# Shaping a nanobody against a viral deaminase

The starting design is a nanobody that lays its framework and all three CDR loops against a CMP/dCMP-type deaminase domain-containing protein from unclassified Caudoviricetes.

Target sequence: MTPTQLCRYAATGSRDPSTKVGAVVTNADGLIVGGGFNDFPPGIPDHWWEDRELKYRGVVHAEANAILEAGRFHCLGGTIYVSAHPCRDCAKLIVASGLKKVVCPSGPWRDDPAIIATVNDAAELLQLCGIEMEEIGE

Starting nanobody: QVQLQESGGGLVQAGGSLRLSCAASAALSSFSAVGWYRQAPGKERAAAAAAFGGGGTIAADSVKGRFTISRDNAKNTVYLQMNSLKPEDTAVYYCAAADRYDPNKTYWGQGTQVTVSS

Predicted complex (target, then binder):
């Protein structure tokens, strides 16, 4: 199973009823050092999944959970594989973590002006900061 | 120098089970990640499962429950339980670990052959 297939598989662990995203971080040698999916941190009540505003307040994105699992030190020079295009906030974390490459599907996951905007912002930030981006699904 | 030694490979019929062991010469807490990787003849090395220092795991086919990674900290050993084996699972299985504190230190075992006959 490739890291791209593995991050898609990790997404199946998400309890999000609408959007399931998975992420995997590899170090410079290709070892998997982190992984995750969009989920609540410990202590958030399960009923928050049933209310969209509460869900969005509590959910941590797959990229963030994977970066946290790897730790900043093991992200240096590594690659993150995501089953969806990163948003602008996750692009900031990717840059700050020292990752050098992102592998993800192209474009927004929905034809929605807010999603298009955050995807465009993320792509611009990653390019500005010299992060290699490989889009899959062409 | 940290050493990883795999055991538990062998020949098994399709539908059978094997348990691979990876004994480390250091405490498992000295690694940020320990994982199992497999390489079939003529194919690229692929991840099978990984366990992280924070307690999380990721495994191929975990939705179907065929492969499960676990650890025994007292024995400095990581396990890969492989159930419902298929001929496609035939490969050399390697244990590999990332050092907790040095991102450039990666440790690899010698590999153990798993052969699944039809």
């Amino acid at each position: 199973m490739t890291p791209t297939q593995l991050c898609r598989y990790a997404a199946t662990g998400s309890r999000d009823p609408s959007t399931k995203v998975g992420a995997v971080v590899t170090n410079a040698d290709g070892l998997i050092v982190g992984g995750g999916f969009n989920d609540f941190p410990p202590g958030i009540p399960d009923h928050w999944w049933e209310d969209r505003e509460l869900k969005y307040r509590g959910v941590v994105h797959a990229e963030a959970n994977a970066i946290l699992e790897a730790g900043r030190f093991h992200c240096l020079g590594g690659t993150i594989y995501v089953s969806a295009h990163p948003c602008r906030d996750c692009a900031k974390l990717i840059v700050a973590s020292g990752l050098k490459k992102v592998v993800c599907p192209s474009g927004p996951w929905r034809d929605d002006p807010a999603i298009i905007a955050t995807v465009n912002d993320a792509a611009e930030l990653l390019q500005l900061c010299g992060i290699e981006m490989e889009e899959i699904g062409e | 120098q940290v050493q990883l030694q795999e055991s538990g490979g062998g020949l098994v019929q399709a539908g059978g089970s094997l348990r691979l062991s990876c004994a480390a010469s250091a405490a498992l807490s000295s690694f940020s990640a320990v994982g199992w990787y497999r390489q079939a003849p003529g194919k690229e090395r692929a991840a099978a499962a990984a366990a992280f220092g924070g307690g999380g795991t990721i495994a191929a086919d975990s939705v179907k429950g065929r492969f499960t990674i676990s650890r025994d900290n007292a024995k400095n050993t990581v396990y890969l339980q492989m159930n419902s084996l298929k001929p496609e699972d035939t490969a050399v299985y390697y244990c590999a670990a990332a050092d907790r504190y040095d991102p450039n230190k990666t440790y690899w075992g010698q590999g153990t052959q798993v052969t699944v006959s039809s």

Residues are numbered sequentially along each chain, not by an antibody scheme. The nanobody's Y37, A96, T106 and W108 surround target L31, while its A47, A50 and F52 cover target I32. Around this nonpolar core, its loops form hydrogen bonds with target D29, E69 and H74. All structures and binding outcomes here are computational estimates, and none has been measured.

## 1. A33F+N104A

What happens when CDR1 gains a ring and CDR3 loses an amide, in A33F+N104A? Predicted affinity decreases sharply. Binder A33 rests on target V33, and binder N104 grazes target D29. The mutant has no reliable pose; crowding by phenylalanine is plausible, but the two changes cannot be separated.

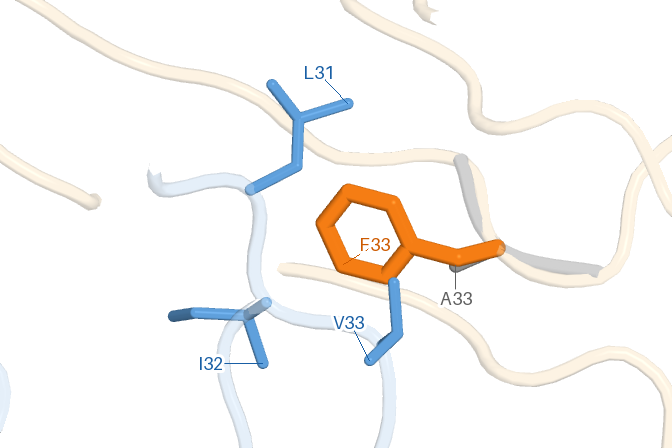
A33F laid onto the earlier pose, with the old side chain gray, the new one orange, and target L31, I32 and V33 blue. Only one of the repeated predictions is pictured each time, with dashes for its possible hydrogen bonds; the text goes by what most predictions agree on, which may be fewer bonds.

## 2. A50L

Does CDR2 have room for A50L? This mutant is predicted to bind much more weakly. Alanine already touches target I32, and with leucine the nanobody cannot be placed confidently. Leucine's chemistry suits that neighbour, so size is the likelier problem.

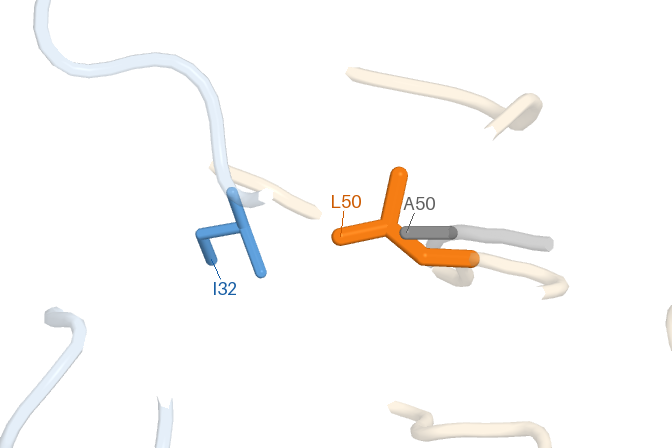
A50L beside target I32.

## 3. A33F+G53N

How does the CDR1 ring fare with a CDR2 partner, in A33F+G53N? Predicted affinity falls steeply. Binder G53 only brushes target E69, and the mutant's contacts are uncertain. A33F is common to two losses, which makes it a suspect without isolating it.

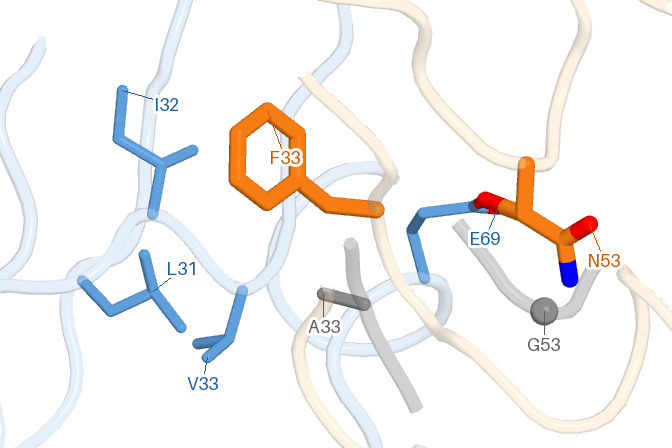
A33F+G53N with target L31, I32, V33 and E69.

## 4. A96V

What about A96V, at the base of CDR3? Binding is predicted to be far weaker. Alanine lies against target L31, whereas valine yields no dependable pose. A branched side chain may not fit among the residues already enclosing that leucine.

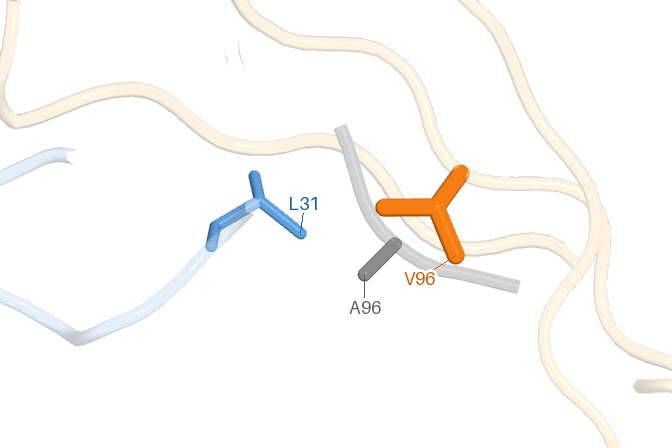
A96V beside target L31.

## 5. A33V+G53A

Suppose CDR1 and CDR2 grow more modestly, with A33V+G53A? Predicted affinity decreases greatly. No convincing arrangement replaces the old contacts with target V33 and E69. Every mutant that enlarges binder A33 loses ground, which suggests limited space, though each carries a second change.

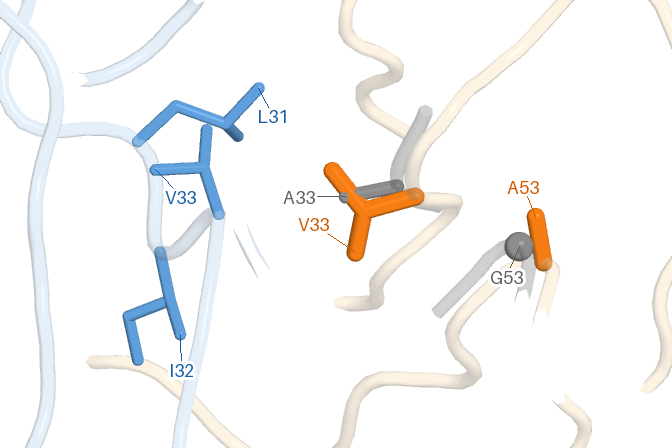
A33V+G53A with target L31, I32 and V33.

## 6. A97D

Can CDR3 take a charge through A97D? The mutant is predicted to bind more weakly. Alanine scarcely reaches target L31, and the aspartate's placement is unresolved. A carboxylate may be costly so near a nonpolar patch.

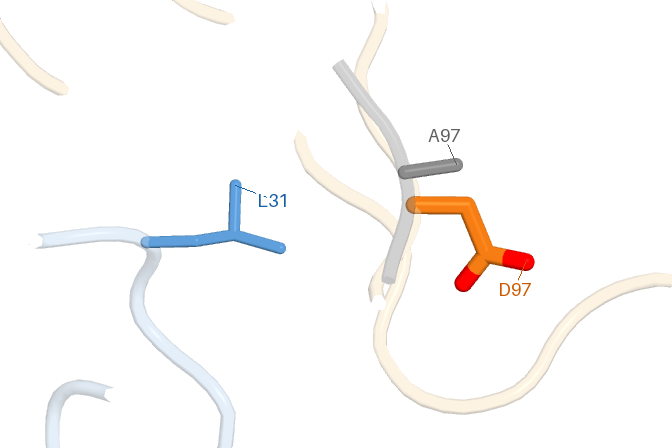
A97D near target L31.

## 7. I58Y

What does an aromatic side chain do in CDR2, with I58Y? It brings a large decrease in predicted affinity. Isoleucine fits against L6 and A10 on a target helix. Tyrosine leaves the pose uncertain, perhaps because its long, rigid ring cannot occupy the same space.

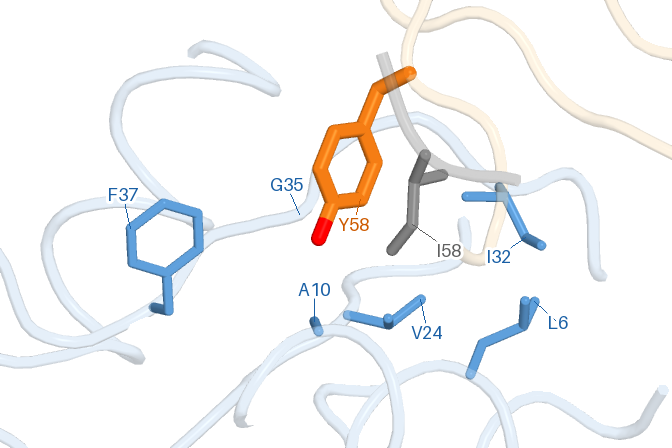
I58Y among target L6, A10, V24, I32, G35 and F37.

## 8. G56I+Y101S

What if CDR2 gains bulk while CDR3 sheds it, in G56I+Y101S? Much weaker binding is predicted. Binder G56 skims target E69, and binder Y101 skims target F73 and H74. These faint contacts do not explain the loss, and the mutant offers no trustworthy pose. The starting sequence remains the working design.

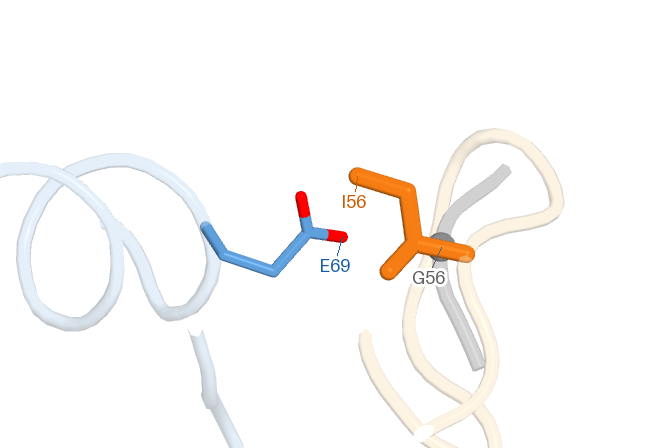
G56I near target E69.

## 9. A98V

How does valine fare further along CDR3, as A98V? Predicted affinity increases, and the change enters the working design. Alanine hovers near target N27, L31, V33 and H74, while valine settles against L31, probably filling spare space. The gain comes even though binder S32 and R100 lose their hydrogen bonds to target H74, and binder A33 leaves target V33.

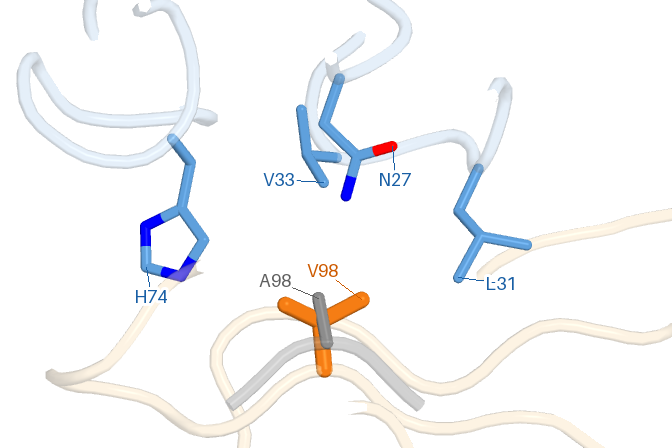
A98V with target N27, L31, V33 and H74.

## 10. G56A

Does one methyl group matter in CDR2, with G56A? Predicted affinity drops far below the working design's. Glycine hardly touches target E69, and alanine gives no settled pose. Both replacements tried here accompany large losses, so the loop may need a backbone shape that glycine adopts most easily.

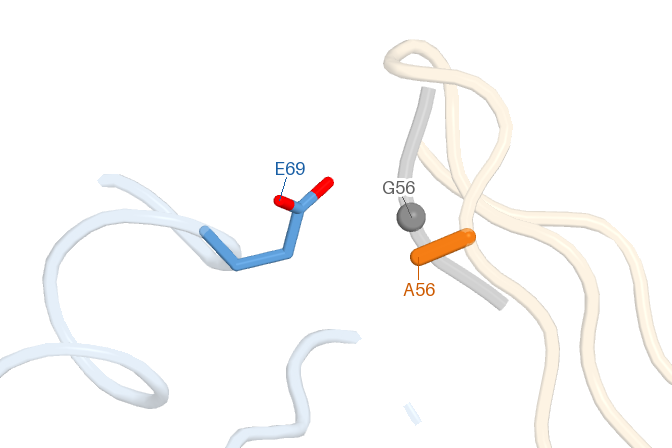
G56A near target E69.

## 11. T106N

What comes of exchanging a hydroxyl for an amide in CDR3, with T106N? The mutant is predicted to bind more tightly and becomes the working design. Asparagine keeps threonine's contact with target L31 and adds hydrogen bonds to target N27 and D29. An amide can both donate and accept such bonds, which probably suits this polar loop. Binder S32 also regains its bond to target H74, and binder A96 meets target L31.

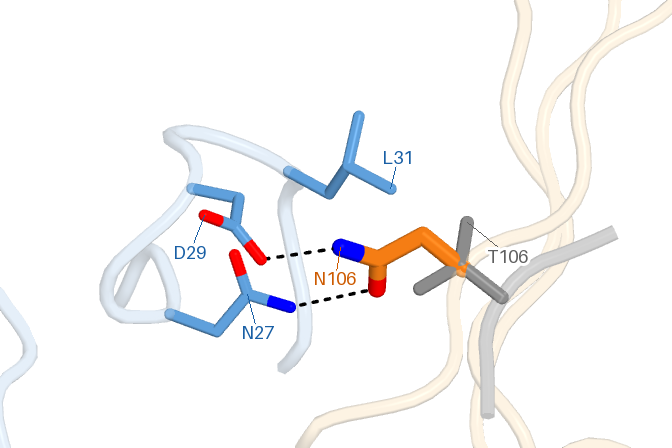
T106N with target N27, D29 and L31.

## 12. S32Q+G53I

Can CDR1 and CDR2 both carry longer side chains, in S32Q+G53I? Predicted affinity increases, and both changes are kept. Serine contacts only target H74. Glutamine gives up that hydrogen bond but bonds to the backbone of target V33, E69 and A70, while lying against V33, A70 and H74. The backbone of binder P103 also gains a bond to target N27.

Binder I53 makes no lasting target contact. Glutamine's reach is therefore an appealing explanation, but neither change is tested alone.

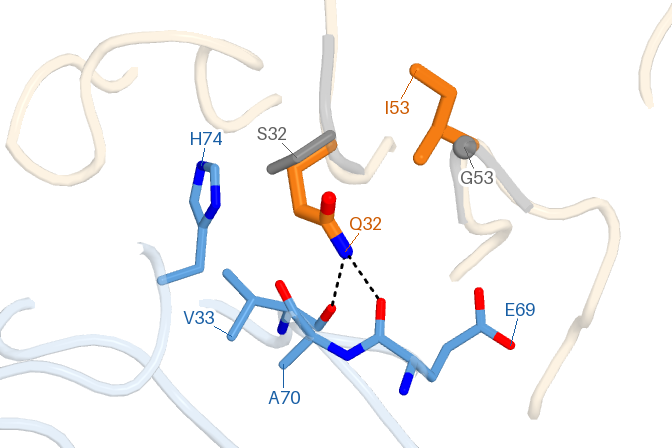
S32Q+G53I with target V33, E69, A70 and H74.

## 13. A96E

Does the base of CDR3 accept an acid, with A96E? Predicted binding is much weaker. Glutamate touches target L31 as alanine does, but binder Y37 loses that contact, and binder P103 and N106 lose their bonds to target N27. Together with A96V, this suggests a cramped site, where charge may add a further cost.

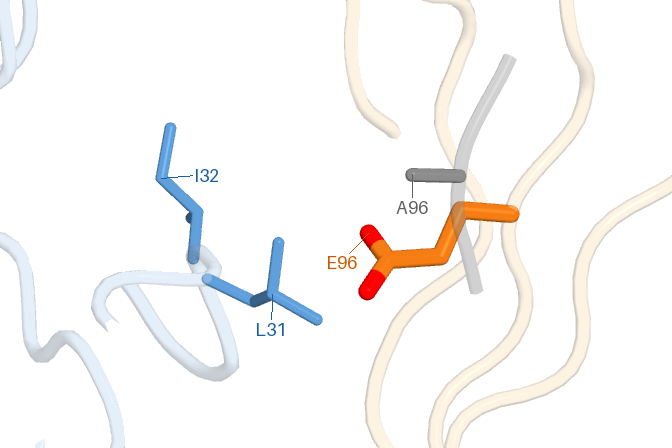
A96E beside target L31 and I32.

## 14. A50F

What does a ring do at the start of CDR2, with A50F? Predicted affinity decreases substantially. Phenylalanine keeps the contact with target I32 and reaches target L6, and the backbone of binder G54 bonds to target E69. However, binder A47 and A96 come away from target I32 and L31, respectively. As with leucine, bulk may stop the core from seating.

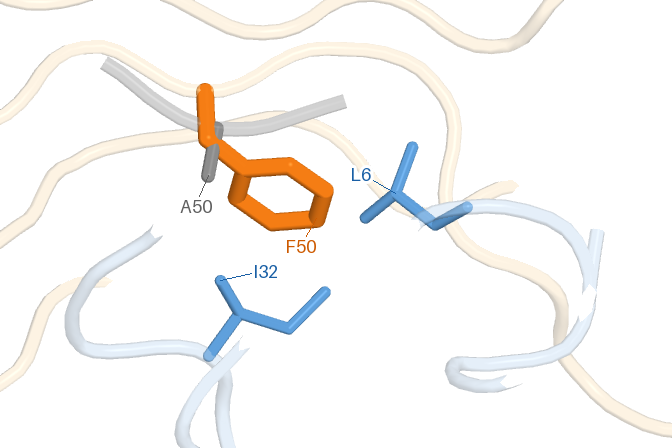
A50F with target L6 and I32.

## 15. P103G+N106A

What if CDR3 is trimmed twice, by P103G+N106A? This mutant is predicted to bind more weakly. Glycine only grazes target N27, F73 and H74, which proline engages, and alanine cannot make asparagine's bonds to target N27 and D29. Binder A96 and D99 also lose contacts, although binder G54 gains a bond to target E69. A looser loop and lost polar contacts may both contribute.

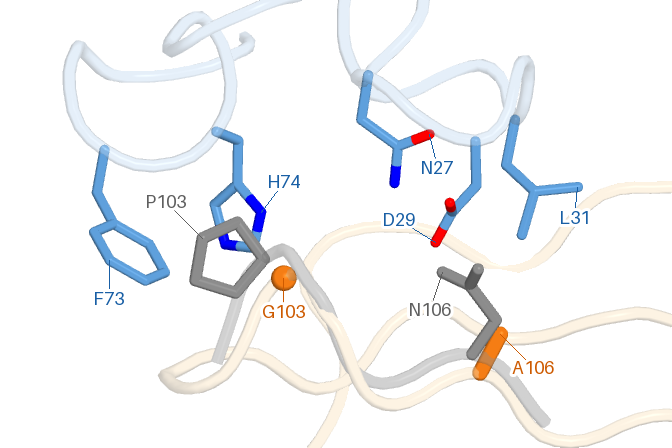
P103G+N106A with target N27, D29, L31, F73 and H74.

## 16. P103G+N106T

And with threonine in place of that alanine, in P103G+N106T? Predicted affinity falls far below the working design's. Glycine keeps the backbone bond to target N27 but not proline's packing against target F73 and H74. Threonine touches target L31 without asparagine's hydrogen bonds, and binder D61 gains a bond to target Y9. The contacts do not explain why this loss exceeds the previous one.

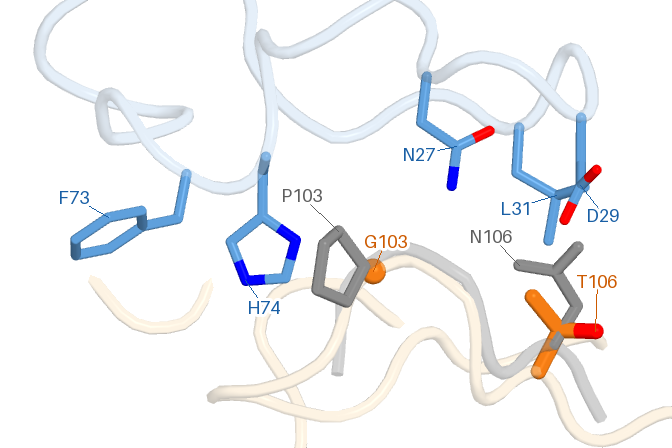
P103G+N106T with target N27, D29, L31, F73 and H74.

## 17. Q32S+N106D

What follows from replacing an amide in both CDR1 and CDR3, with Q32S+N106D? Far weaker binding is predicted. Both amides hydrogen-bond to the target in the working design, whereas the mutant has no credible pose. Serine may fall short of the target backbone, and aspartate may repel target D29, but their effects cannot be told apart.

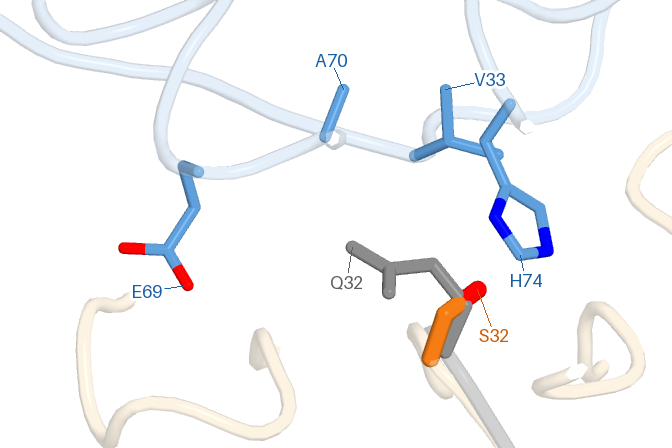
Q32S laid onto the earlier pose, with target V33, E69, A70 and H74.

## What this target wants

The best design carries S32Q+G53I+A98V+T106N. Its interface is modelled with confidence, and it is predicted to bind much more tightly than the start.

Final nanobody: QVQLQESGGGLVQAGGSLRLSCAASAALSSFQAVGWYRQAPGKERAAAAAAFIGGGTIAADSVKGRFTISRDNAKNTVYLQMNSLKPEDTAVYYCAAVDRYDPNKNYWGQGTQVTVSS

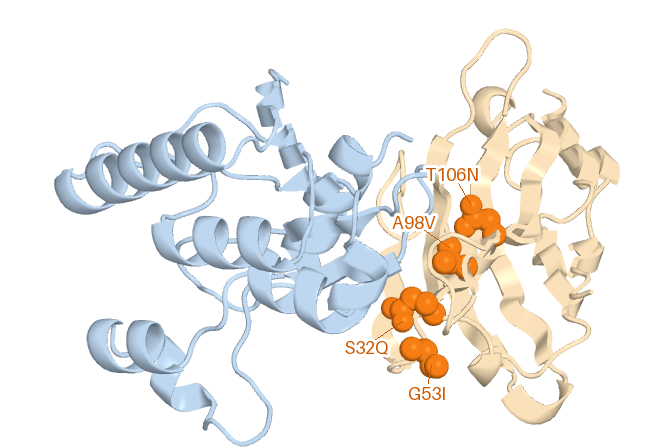
The final complex, with the target pale blue, the binder pale orange, and side chains that differ from the start as orange spheres.

The predictions favor a snug nonpolar core. Binder Y37, A96, V98 and W108 enclose target L31, while binder A47, A50, F52 and I58 cover target I32 and its neighbours. Valine suits binder position 98, but positions 50 and 96 do best as alanine.

At the rim, they favor neutral amides: binder Q32 reaching the target backbone, in a design that also carries I53, and binder N106 pairing with target N27 and D29. They also favor keeping binder G56, and probably P103 against target F73 and H74. In the binder, they argue against acids at 96 and 97, tyrosine at 58 and, less certainly, extra bulk at 33 or an acid at 106.